Target: a fibronectin type III domain-containing protein from Sphingobacterium.

Target sequence: MKAKKVILNYADFYDDELNTLAGKVLDCLENHTVFVDLPVAIADLQVQAEDFRSKWQTASNGGSLLQIAMKNDAKALLASSLKDIAFYVNKVAAGSRSLLLSSGLQLEADPKPAKVPNTVTGEQLRDGRQRDQMDVLFKSLGRNHIYEYQIADTVDEQGQPIWDRTFYTSDSRGNVFAPTEPDTVYHLRIRAINNKGAGDWSNIASLKAR

Starting minibinder: SENADMAKVMLRILRERIAETVRRDPSVEEELQRKLRRAEEAAKTAGESDEGFDRFFLEWQIAAQAANYYLKRARAAE

All structures and binding outcomes here were computed, not measured, and reflect how a structure prediction model judged each interface.

## Mutant 1

D to T at position 5 and A to Y at position 64 gave a poorer predicted binder than the starting design, which remained the template. D5, in helix 1, had rested against target N195, and A64, in helix 3, against target Y168. The mutant could not be placed reliably, so its contacts offered no explanation.

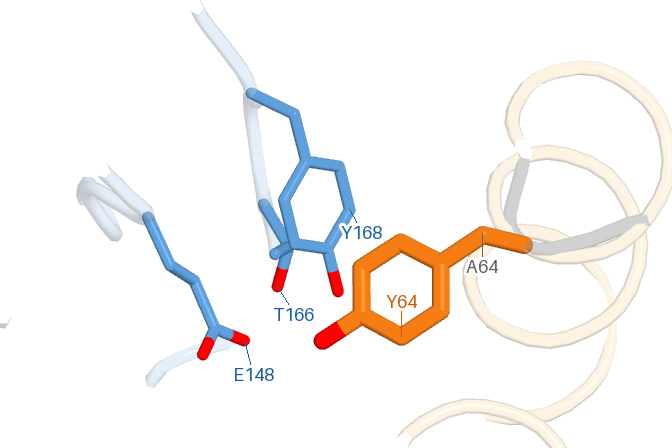
A to Y at position 64, overlaid on the template's pose, with the old side chain gray, the new one orange and target E148, T166 and Y168 blue. In every panel, a dashed line is a polar contact in that particular model; the text goes by what most predictions agree on, which may be fewer bonds.

## Mutant 2

V to Q at position 9 and K to H at position 72 left computed binding about level, and the template stayed. V9 had touched target N195, K196 and G197, whereas Q9 kept only G197. K72 had lain against target D164, near the like charge of target R165. H72 hydrogen-bonded to that aspartate instead, with no net benefit for the pair.

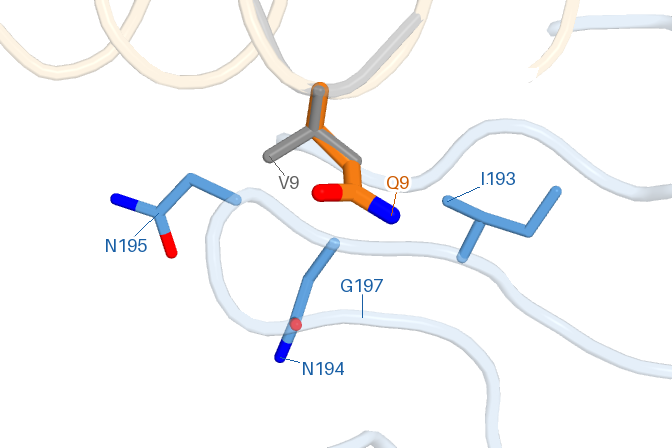
V to Q at position 9, with the template overlaid on the new pose, beside target I193, N194, N195 and G197.

## Mutant 3

With A to K at position 64 and N to Y at position 68, computed binding went down, and neither was kept. A64 had contacted target Y168, while N68 had grazed target T166 and Y168. The larger side chains may have fitted this strand badly, but the pose was too uncertain to tell.

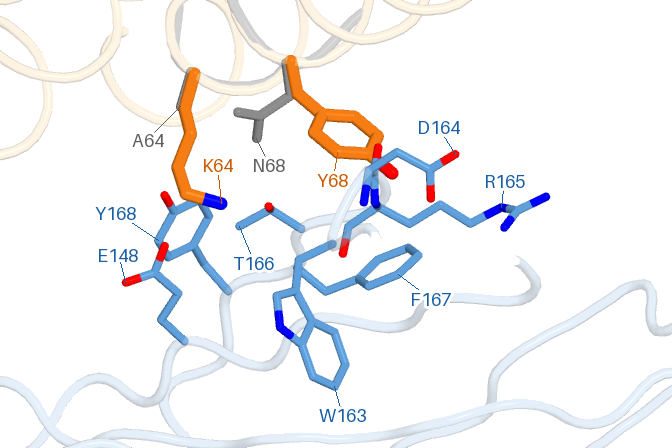
A to K at position 64 and N to Y at position 68, overlaid on the template's pose, near target E148 and W163 through Y168.

## Mutant 4

A to M at position 64 and K to Q at position 72 produced a large predicted gain, and this mutant became the template. M64 still met target Y168, now with a longer nonpolar side chain. Unlike K72, which had sat by target D164 and R165, neutral Q72 lay against target F167 and hydrogen-bonded to the backbone of target V176 and A178.

The binder also shifted. I13 and R17 reached target Y168, and R17 bonded to the backbone of target T166, while E2, M6 and V9 lost contacts with target N144, I193 and N195, respectively. Relief of charge repulsion may have helped, though removing the lysine had not sufficed in mutant 2.

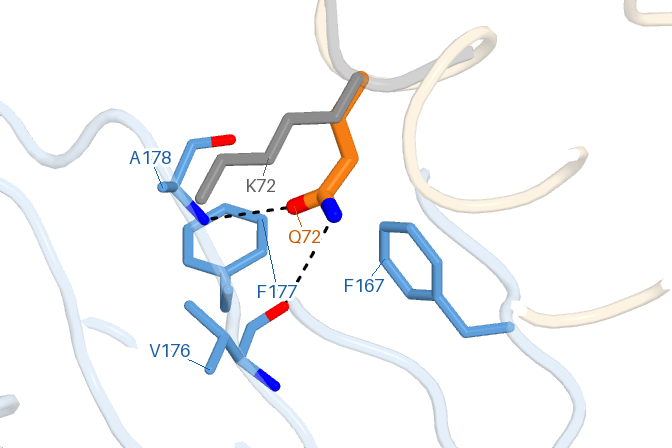
K to Q at position 72, with the previous template overlaid on the new pose, beside target F167, V176, F177 and A178.

## Mutant 5

R to H at position 17 and M to L at position 64 were expected to make a weaker binder, and were dropped. Both new residues still touched target Y168, but the shorter H17 lacked the bond to the backbone of target T166. Binder D50 and D54 also lost their salt bridges to target R143. These losses plausibly outweighed new contacts along helix 1.

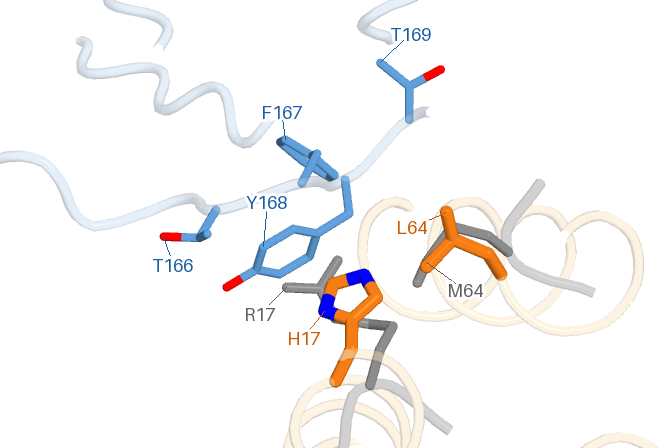
R to H at position 17 and M to L at position 64, with target T166 through T169.

## Mutant 6

V to I at position 9 and A to L at position 76 caused a large predicted loss, leaving the template unchanged. V9 had only skimmed target I193 through N195, and I9 settled against N195. L76 touched target P179, as A76 had. Added bulk may have been unwelcome, but the contacts did not explain so steep a fall.

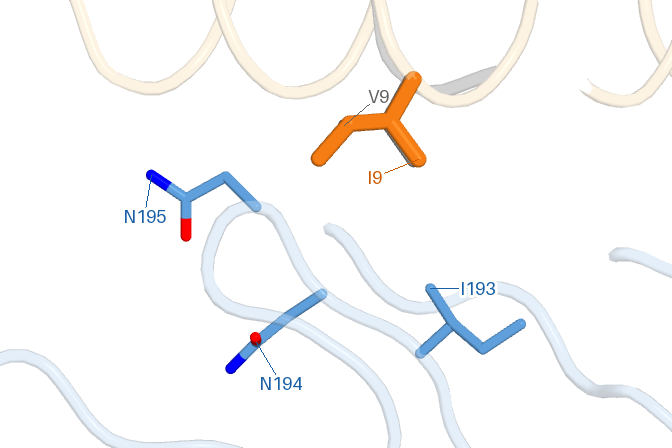
V to I at position 9, with target I193, N194 and N195.

## Mutant 7

F to R at position 57 made a better predicted binder and was carried forward. Like the phenylalanine, R57 leaned on target S170, but it also hydrogen-bonded to the backbone of target R143 and S170. Binder Q61 gained bonds to target T169 and S170 and contact with target D171, while Q72 lost its bond to target V176. These loops appeared to suit a polar side chain better than a nonpolar ring.

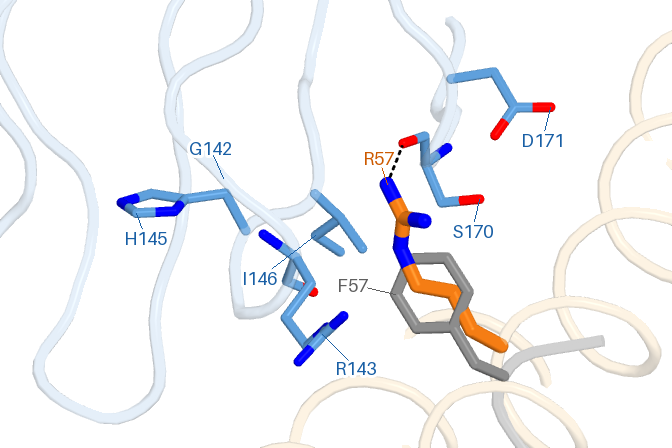
F to R at position 57, with target residues including R143, H145, S170 and D171.

## Mutant 8

After R to F at position 57 and Q to K at position 72, computed binding fell sharply, and both reversions were discarded. R57 and Q72 had each bonded to target backbone, whereas the mutant had no dependable pose. It differed from mutant 4 only by K72, which suggested that lysine was harmful there and that M64 alone could not secure the interface.

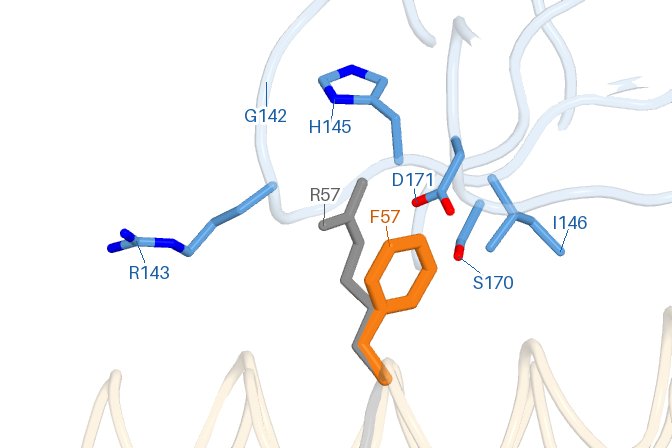
R to F at position 57, overlaid on the template's pose, near target R143, H145, S170 and D171.

## Mutant 9

T to V at position 21 and R to L at position 75 raised computed binding, and both entered the template. Neither residue at position 21 contacted the target consistently. R75 had bonded to the backbone of target D164, while L75 merely brushed target R165. Nearby, binder L71 gained contact with target F167, and Q72 recovered its bond to target V176. Less positive charge near target R165 may have let helix 3 settle, although neither substitution was tested alone.

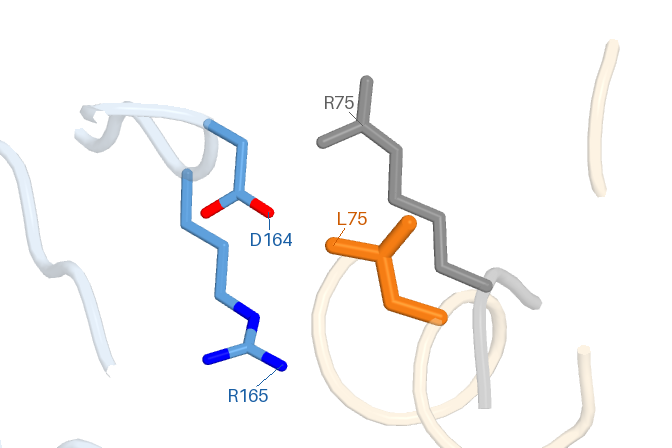
R to L at position 75, with target D164 and R165.

## Mutant 10

R to Q at position 57 made little difference to predicted binding, so the template kept R57. Q57 stayed against target S170 without arginine's backbone bonds. Binder Q61 lost contact with target D171, and binder N3 gained a hydrogen bond to target N144. Arginine's own bonds therefore seemed dispensable, and probably did not fully explain mutant 7.

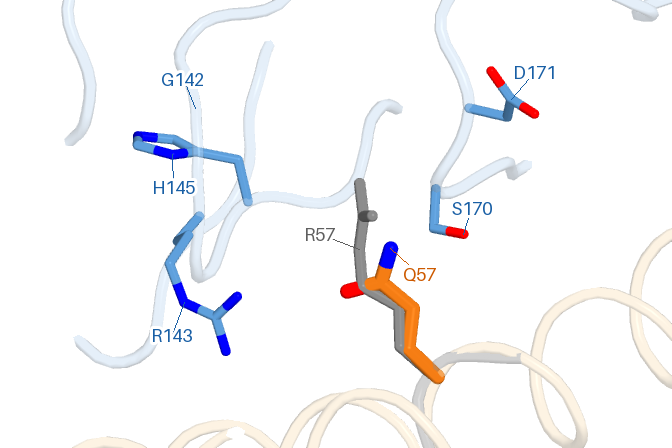
R to Q at position 57, with target G142, R143, H145, S170 and D171.

## Mutant 11

E to I at position 2 and Q to A at position 72 yielded a comparable predicted binder, which was not adopted. Position 2 remained peripheral. A72 kept the contact with target F167 but gave up target F177 and the backbone bonds, while binder N3 again bonded to target N144. Avoiding lysine at position 72 may thus have mattered more than having glutamine.

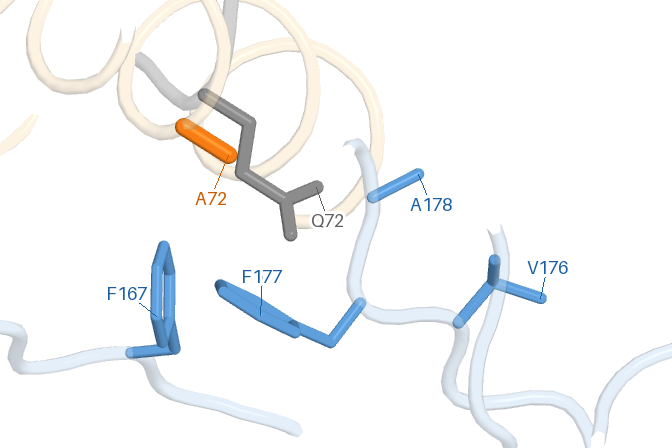
Q to A at position 72, with target F167, V176, F177 and A178.

## Mutant 12

I to S at position 13 and L to D at position 71 gave a much poorer predicted binder, and the template stood. I13 and L71 had covered target Y168 and F167, respectively. S13 only grazed target I146, D71 hardly reached target F167, and binder R17 also lost contact with target Y168. Small polar or charged residues were probably poor partners for these aromatic rings, though their separate effects were unknown.

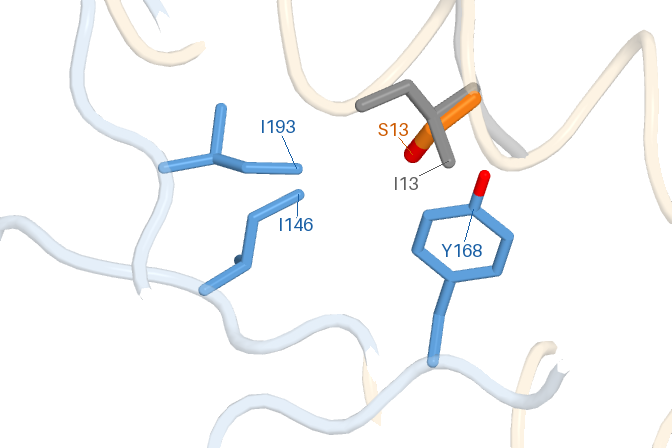
I to S at position 13, with target I146, Y168 and I193.

## Mutant 13

With W to K at position 60 and N to S at position 68, the mutant was expected to be a far weaker binder and was set aside. W60 had spanned target I146, Y168, T169 and S170, whereas K60 only hydrogen-bonded to S170. N68 had touched target F167 and bonded to the backbone of target Y168, a residue that S68 scarcely reached. The pose moved, and binder Q65 lost its bond to target N175. Losing the broad ring, the backbone bond or both likely loosened the fit.

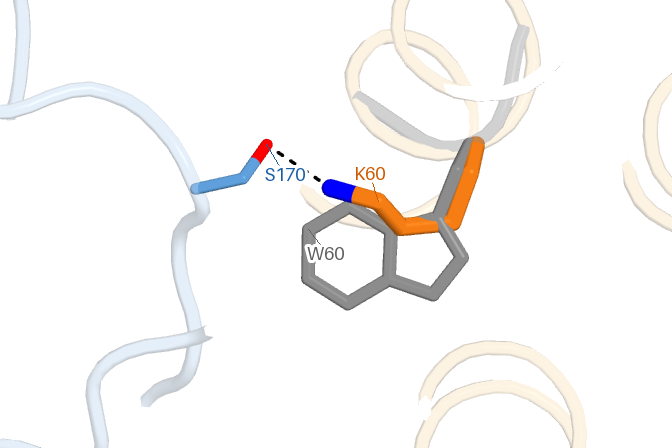
W to K at position 60, with the template overlaid on the new pose, beside target S170.

## Mutant 14

D to E at position 50 and Q to H at position 65 left computed binding essentially unchanged, and neither was retained. E50 preserved the salt bridge to target R143 and added a backbone hydrogen bond with it. H65 lost glutamine's bond to target N175 and lightly touched target G174. The effects may have been small or may have cancelled.

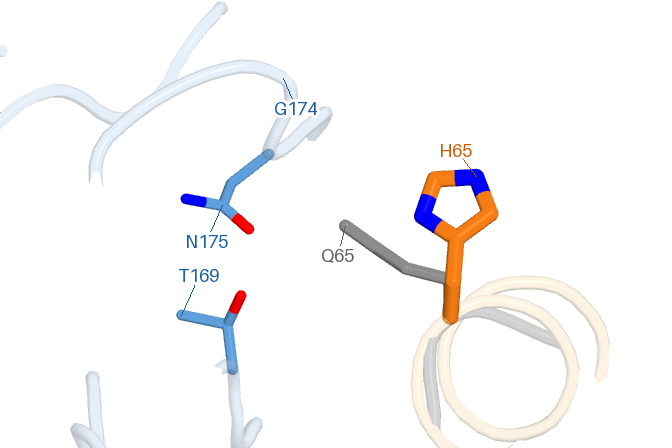
Q to H at position 65, with target T169, G174 and N175.

## Mutant 15

I to V at position 13 brought no clear predicted gain or loss, and I13 stayed. V13 maintained isoleucine's contact with target Y168 and also reached target I146. A smaller branched hydrophobe apparently sufficed, whereas the serine in mutant 12 had lost the ring.

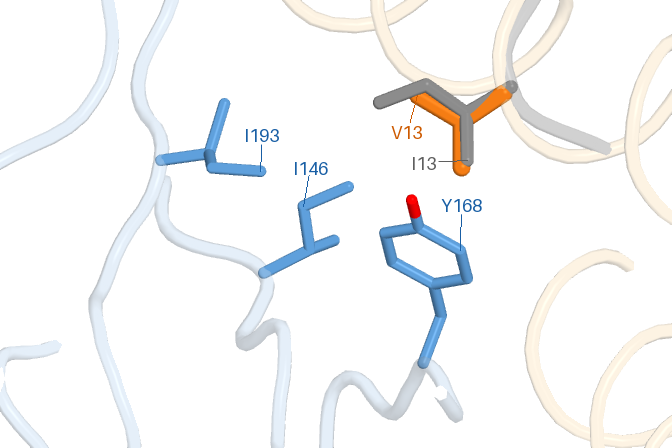
I to V at position 13, with target I146, Y168 and I193.

## The resulting design

Mutant 9 was the best overall, a far better predicted binder than the start, with a confidently modelled interface. It carried T to V at position 21, F to R at 57, A to M at 64, K to Q at 72 and R to L at 75.

Final sequence: SENADMAKVMLRILRERIAEVVRRDPSVEEELQRKLRRAEEAAKTAGESDEGFDRFRLEWQIAMQAANYYLQRALAAE

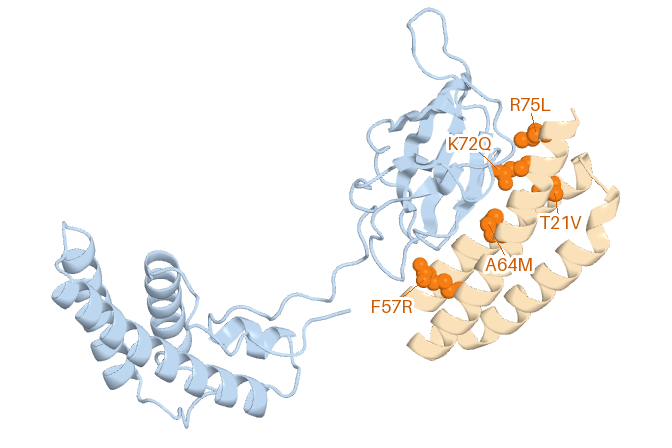
The final complex, with the target pale blue, the binder pale orange and side chains that differ from the start as orange spheres.

## What the predictions favored

The predictions favored nonpolar cover over target I146, F167 and Y168, supplied by binder W60, M64, L71 and either I or V at position 13. Polar contacts surrounded this patch: binder R17 and N68 bonded to the target strand's backbone, Q61 to target T169 and S170, and acidic residues at positions 50 and 54 paired with target R143. Position 57 suited R or Q, and position 72 accepted neutral Q or A.

The predictions disfavored lysine at position 72, and possibly positive charge at 75, near target R165. They also argued against polar replacements at 13 and 71, lysine at 60 with serine at 68, histidine at 17 with leucine at 64, and extra bulk at 9 and 76. Those warnings came from paired substitutions and applied most securely to the pairs.